Student: The target is the Ser/Thr protein kinase RdoA from Paenibacillus.

Target sequence: MIPSNFVFHEQEARAIDFGACGFGYYLFDLGWTLSYIHPAFRDQLLESYTQQFDLPHNYVQRLEGFFVAAQLETMNFWLGLPEANEWLPCHISKLARREFKRYVNKEEFLFSGTPYWE

Starting nanobody, numbered sequentially: QVQLVESGGGSVQAGGSLRLSCAASGSTSNIQIWGWFRQAPGKEREGVAALVLDLNAIYYANSVKGRFTVSLDNAKNTVYLQMNSLKPEDTALYYCAALEAVPPGGRYYPREYYWGQGTQVTVSA

Modelled complex:
Amino acid sequence: MIPSNFVFHEQEARAIDFGACGFGYYLFDLGWTLSYIHPAFRDQLLESYTQQFDLPHNYVQRLEGFFVAAQLETMNFWLGLPEANEWLPCHISKLARREFKRYVNKEEFLFSGTPYWE
Amino acid sequence: QVQLVESGGGSVQAGGSLRLSCAASGSTSNIQIWGWFRQAPGKEREGVAALVLDLNAIYYANSVKGRFTVSLDNAKNTVYLQMNSLKPEDTALYYCAALEAVPPGGRYYPREYYWGQGTQVTVSA
């Protein structure tokens, strides 16, 4: 079964070299979804996903990378709509202090820390 | 702008039931995620349940699975939390949250989360 969200990630698939199988596609899709799901529910989402797919050893680290890519793409999308993006500076500031800060410092952020939601 | 108003809170004895409502008004067409959260005194806010429309999926915190049920009435832009078999540990201020996102065209771009002011649930032993 191929997730319908291949359409959602067409540009990202081209930009991220999935040098192997479609398994990288599923991690990318999952990372995108995790980028907007509140961390309180990420365990349940991931548990549901792993019932259908095996995950590689470093999947959390890869998912965090895809999370970051998804948020950058989201920022790029909204930067193109200045009449509707007055909220965006605050959003970027929160990410910079929270998930992105932890990511740059090589700290895990998917299941801990203050999320940008707050 | 989206406004969320919770209702249905109150006091109940352990083992009882309550049904919370969260009505959304304003520009509600792009709400893609509905969530219920709670915060007990001296504790961090925690997730209770989420309904994710794009995934057609519902998630629950392990502490409430089997006891709580979330549902959505699209015609009324109202999400519900049916709480059964309530325990004193469920005592908290319950918040509704909604995520506005732009999903059409194969992209899911979050915009903002909106929060209600909360409704108190108190469960006595």

Tutor: All structures and binding effects here are computed predictions, which only experiments could confirm.

Student: The first mutant has L99→D, R111→H and Y113→F in CDR3. On the target, L99 rests against Y36, while Y113 hydrogen-bonds to Y36's backbone and touches W117. R111 lies against target W78 and W87, bonds to A84's backbone and forms a salt bridge with E86. What happens?

Tutor: Predicted affinity decreases sharply, and no reliable pose emerges. Aspartate may be costly to bury beside an aromatic ring, but the three effects cannot be separated.

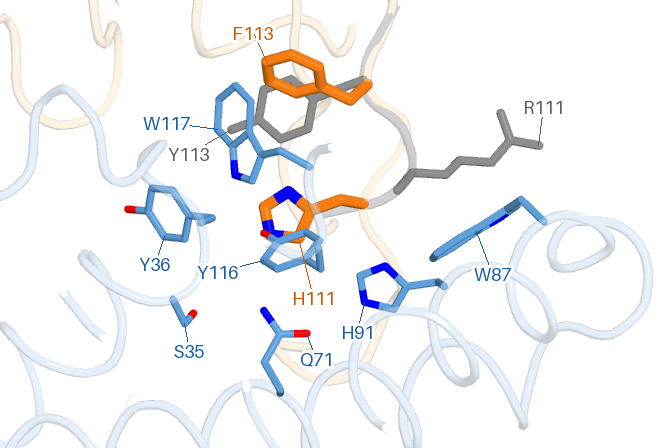
R111→H and Y113→F overlaid on the parent's pose near target Y36, W87 and W117, with old side chains gray, new ones orange and target residues blue. The close-ups each come from a single predicted structure, whose polar contacts are dashed; the text follows the consensus of the predictions, so the two can differ.

Student: What about L55→M, R111→F and E112→W? L55 in CDR2 grazes target T33 and L45, and E112 shares target W87 with R111.

Tutor: Predicted affinity is much lower, with no dependable placement. Extra aromatic rings apparently don't guarantee a fit, even beside the target's tryptophans.

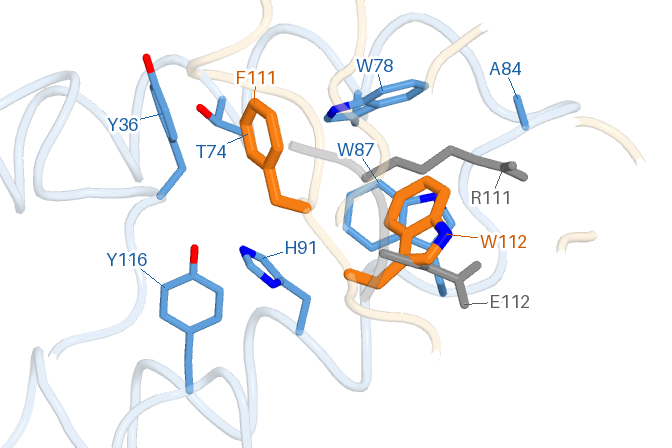
R111→F and E112→W overlaid on the parent's pose near target W78, A84 and W87.

Student: And V102→I with P110→V in CDR3? V102 touches target W78, while P110 contacts target Y36 and T74 and bonds through its backbone to W78.

Tutor: Predicted affinity increases, making this the parent. I102 stays on W78, and V110 keeps Y36 and the backbone bond but leaves T74. Binder R45 gains a salt bridge to target E118, while R111 loses its polar links. Isoleucine may cover the tryptophan better, though neither mutation is tested alone.

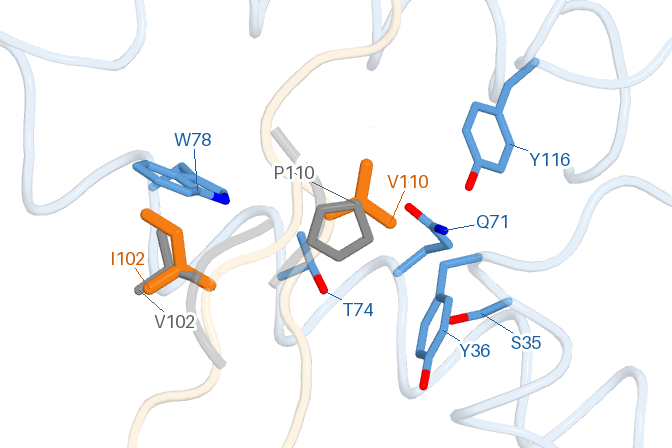
P110→V and V102→I beside target Y36, T74 and W78.

Student: Next is V110→P with R111→K. V110 holds target Y36 and W78, and R111 lies against target W78 and W87.

Tutor: There is a large decrease in predicted affinity. Proline regains target T74 and lysine touches both tryptophans, but binder L99 and W115 lose links to target W117. Lysine may stack less well than arginine's flat guanidinium group, although the local contacts don't explain such a drop.

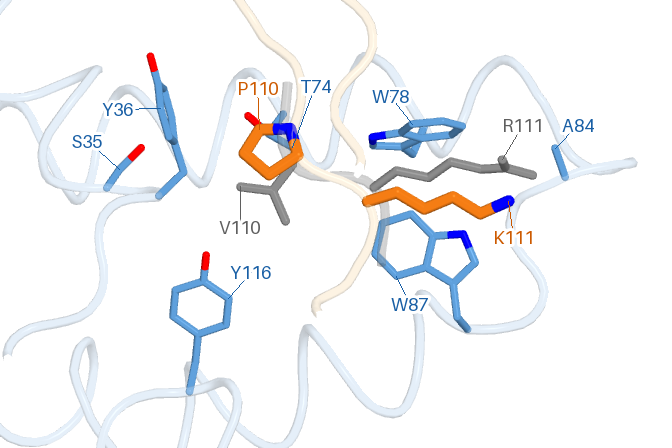
V110→P and R111→K beside target Y36, T74, W78 and W87.

Student: How about Q32→R in CDR1 and N56→D in CDR2? Neither old residue consistently touches the target.

Tutor: Predicted affinity is far lower. R32 makes no lasting contact, and D56 brushes target H9, E10 and Q11. Binder D54 loses its hydrogen bond to target Y36. Repulsion from E10 or disturbed loops could contribute.

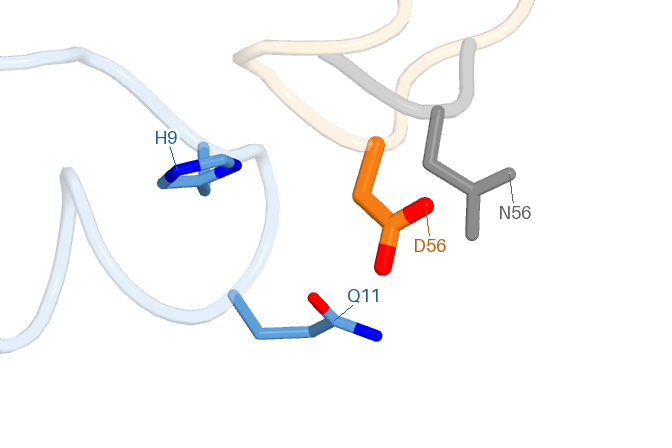
N56→D near target H9 and Q11.

Student: What of Y59→D, Y109→H and E112→K? Y59 in CDR2 covers target F41, Q44 and L45, Y109 in CDR3 sits among target W32, E73, T74 and F77, and E112 meets target W87.

Tutor: Predicted affinity decreases greatly, and the pose is uncertain. Both tyrosines cover largely hydrophobic patches, which smaller, more polar residues probably suit poorly.

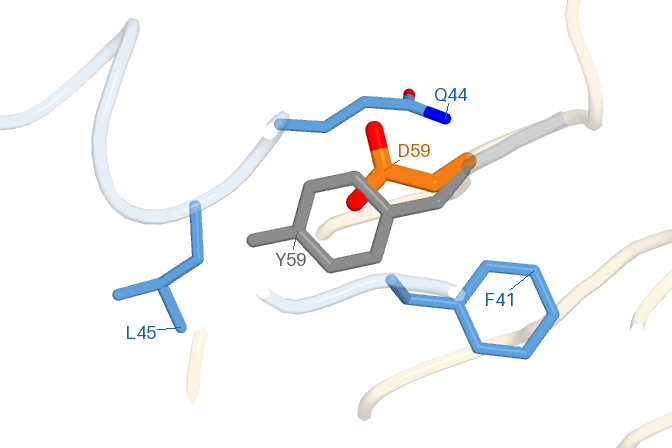
Y59→D overlaid on the parent's pose beside target F41, Q44 and L45.

Student: And L99→Y, V110→W and R111→L? In the parent, L99 touches target Y36 and W117, V110 target Y36 and W78, and R111 target W78 and W87.

Tutor: This mutant has lower predicted affinity. The binder shifts: Y99 keeps only W117, W110 moves to W87, and L111 to Y36 and W117. The backbone bond to W78 disappears, perhaps because tryptophan is too bulky for valine's place.

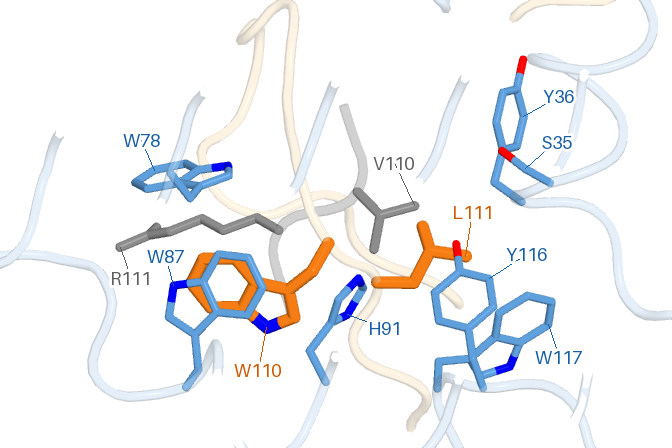
V110→W and R111→L among target Y36, W78, W87 and W117.

Student: What do R111→Y and Y113→T do? R111 lies on target W78 and W87, while Y113 now hydrogen-bonds to target H91 and touches target Y116 and W117.

Tutor: Predicted affinity decreases steeply. In an altered pose, Y111 leaves the tryptophans for target Y36 and Y116, and T113 touches W117 and bonds to its backbone. These contacts seem a poor exchange for the earlier packing.

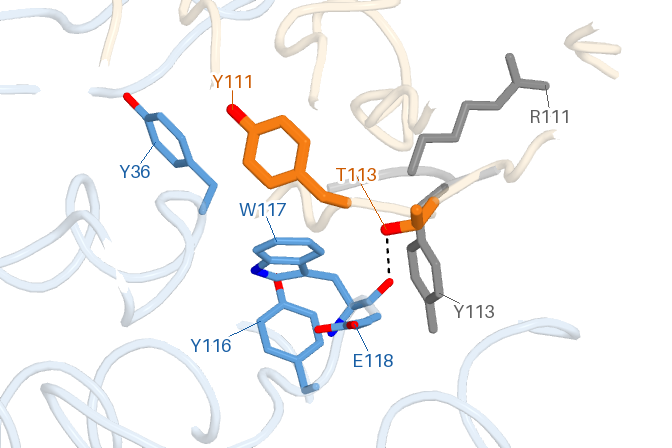
R111→Y and Y113→T near target Y36, Y116 and W117, with the parent overlaid on the new pose.

Student: Then D54→W, L99→D and R107→F? D54 hydrogen-bonds to target Y36, L99 contacts target Y36 and W117, and R107 leans on target F28 and W32.

Tutor: Predicted affinity is much lower, without a trustworthy pose. Tryptophan cannot accept a hydrogen bond as aspartate does, and D99 again puts negative charge near aromatic rings. Either could matter, as could losing the arginine.

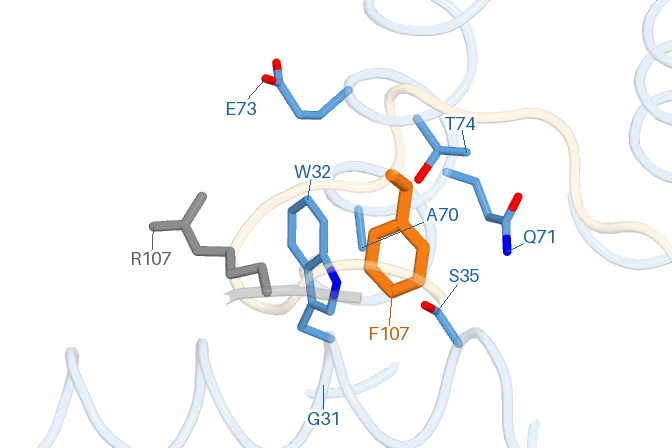
R107→F overlaid on the parent's pose near target W32 and E73.

Student: What about V110→P, R111→P and E112→P? That stretch contacts target Y36, W78 and W87.

Tutor: Predicted affinity decreases markedly, and no convincing complex appears. Three consecutive prolines may overconstrain the loop, besides removing arginine's long side chain.

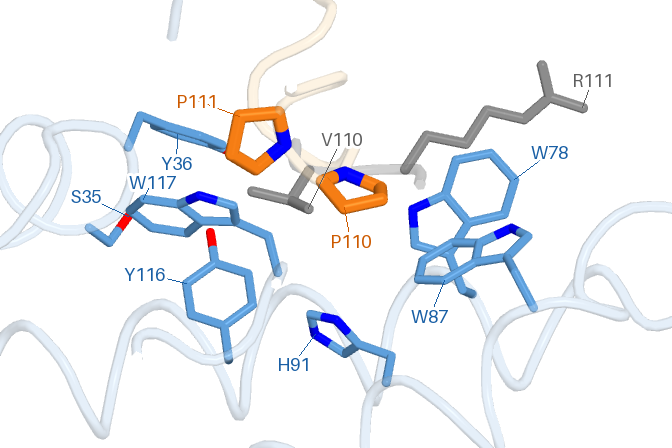
V110→P and R111→P near target Y36, W78 and W87.

Student: And L99→A with E112→Y? L99 touches target Y36 and W117, and E112 target W87.

Tutor: Predicted affinity is far lower. A99 loses steady contact, and the binder repositions, with Y112 bonding to target H91 and touching K94, Y116 and W117. Alanine is probably too short, while tyrosine may draw the loop elsewhere.

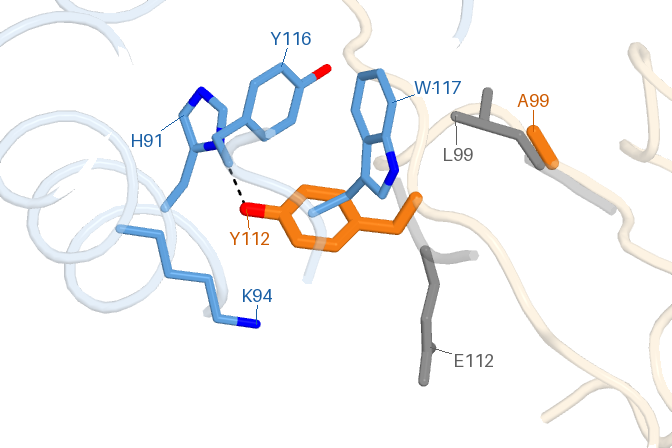
E112→Y and L99→A with target H91, K94, Y116 and W117, the parent overlaid on the new pose.

Student: How do A50→I, D54→Y and Y109→Q fare? A50 touches target F41, D54 bonds to target Y36, and Y109 fills the patch around target W32 and F77.

Tutor: They bring a large decrease in predicted affinity. The pose moves, I50 adds target I37, Y54 trades Y36 for target T33, and Q109 only skims target T74. The lost ring packing and hydrogen bond plausibly outweigh the gains.

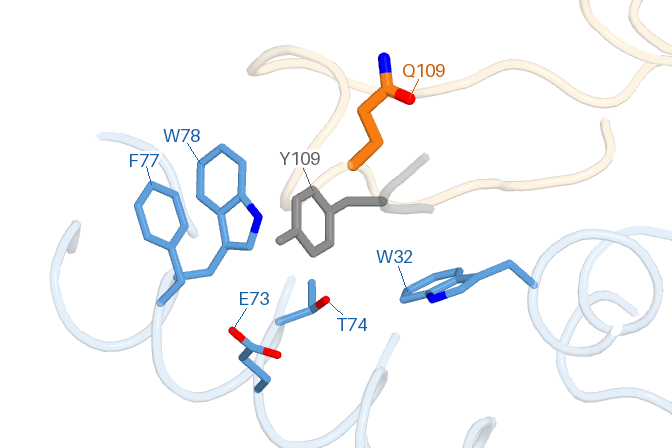
Y109→Q beside target W32, E73, T74 and F77.

Student: What about P104→H, V110→P and E112→P in CDR3? P104 has no lasting contact, V110 holds target Y36 and W78, and E112 touches target W87.

Tutor: Predicted affinity is higher, and this becomes the parent. H104 reaches target F77, P110 adds target T74, P112 keeps W87, and binder R111 recovers its salt bridge to target E86. The triple-proline mutant also had P110 and P112, so the difference lies in keeping R111, gaining H104, or both.

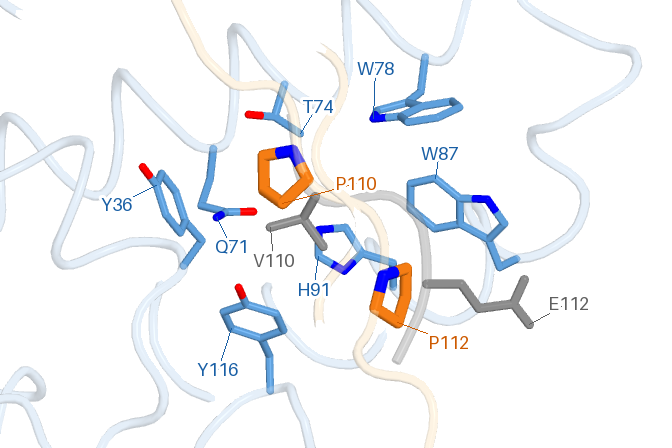
V110→P and E112→P beside target Y36, T74, W78 and W87.

Student: And L55→T with Y109→W? L55 lightly touches target T33 and L45, and Y109 contacts target W32, E73, T74 and F77.

Tutor: Predicted affinity decreases. W109 keeps the same partners, while T55 grazes target F6. Binder V52 loses target I37, and D54 its bond to target Y36, so CDR2 may sit less well. Either mutation could be responsible.

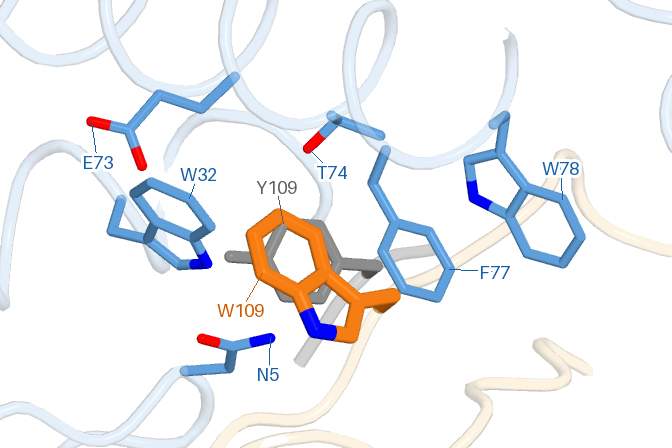
Y109→W among target W32, E73, T74 and F77.

Student: What about D54→N, L99→K and A101→L? D54 hydrogen-bonds to target Y36, L99 rests against it, and A101 in CDR3 has no consistent partner.

Tutor: Predicted affinity increases, so these mutations are kept. N54 retains the hydrogen bond, K99 still lies against Y36, and L101 joins it, though binder Y113 loses its bond to that residue's backbone. Leucine may add useful hydrophobic cover while lysine's long stem stands in for L99, but none is tested alone.

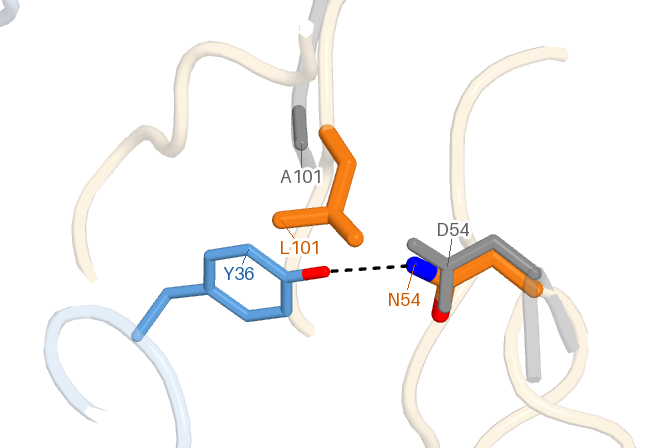
D54→N and A101→L around target Y36.

Student: Which design is best overall?

Tutor: This last one, with predicted affinity far higher than the start. It carries D54→N, L99→K, A101→L, V102→I, P104→H and E112→P, with position 110 back to proline.

Final sequence: QVQLVESGGGSVQAGGSLRLSCAASGSTSNIQIWGWFRQAPGKEREGVAALVLNLNAIYYANSVKGRFTVSLDNAKNTVYLQMNSLKPEDTALYYCAAKELIPHGGRYYPRPYYWGQGTQVTVSA

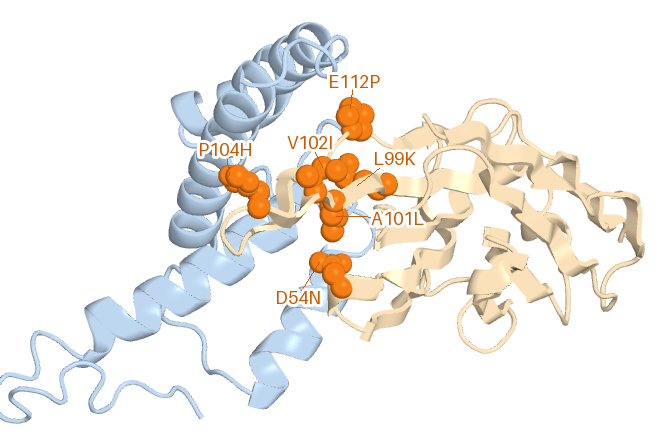
The final complex, with the target pale blue, the binder pale orange and side chains differing from the start as orange spheres.

Student: So what does this target want from a binder?

Tutor: The predictions favor covering its aromatic residues, mainly with CDR3. Around target Y36, they favor a small hydrogen-bonding residue at binder position 54, a long aliphatic segment at 99 and leucine at 101. Binder Y109 and H104 suit the patch around target F77. Binder I102, P110, R111 and P112 cover target W78 and W87, with the backbone at 110 bonding to W78. In CDR2, Y59 supplies a ring against target F41 and L45.

They disfavor replacing R111, shrinking Y59 or Y109, placing aspartate or alanine at 99, and putting bulky aromatics at 54, 110 or 112. Because every mutant combines mutations, each single-position preference remains an inference.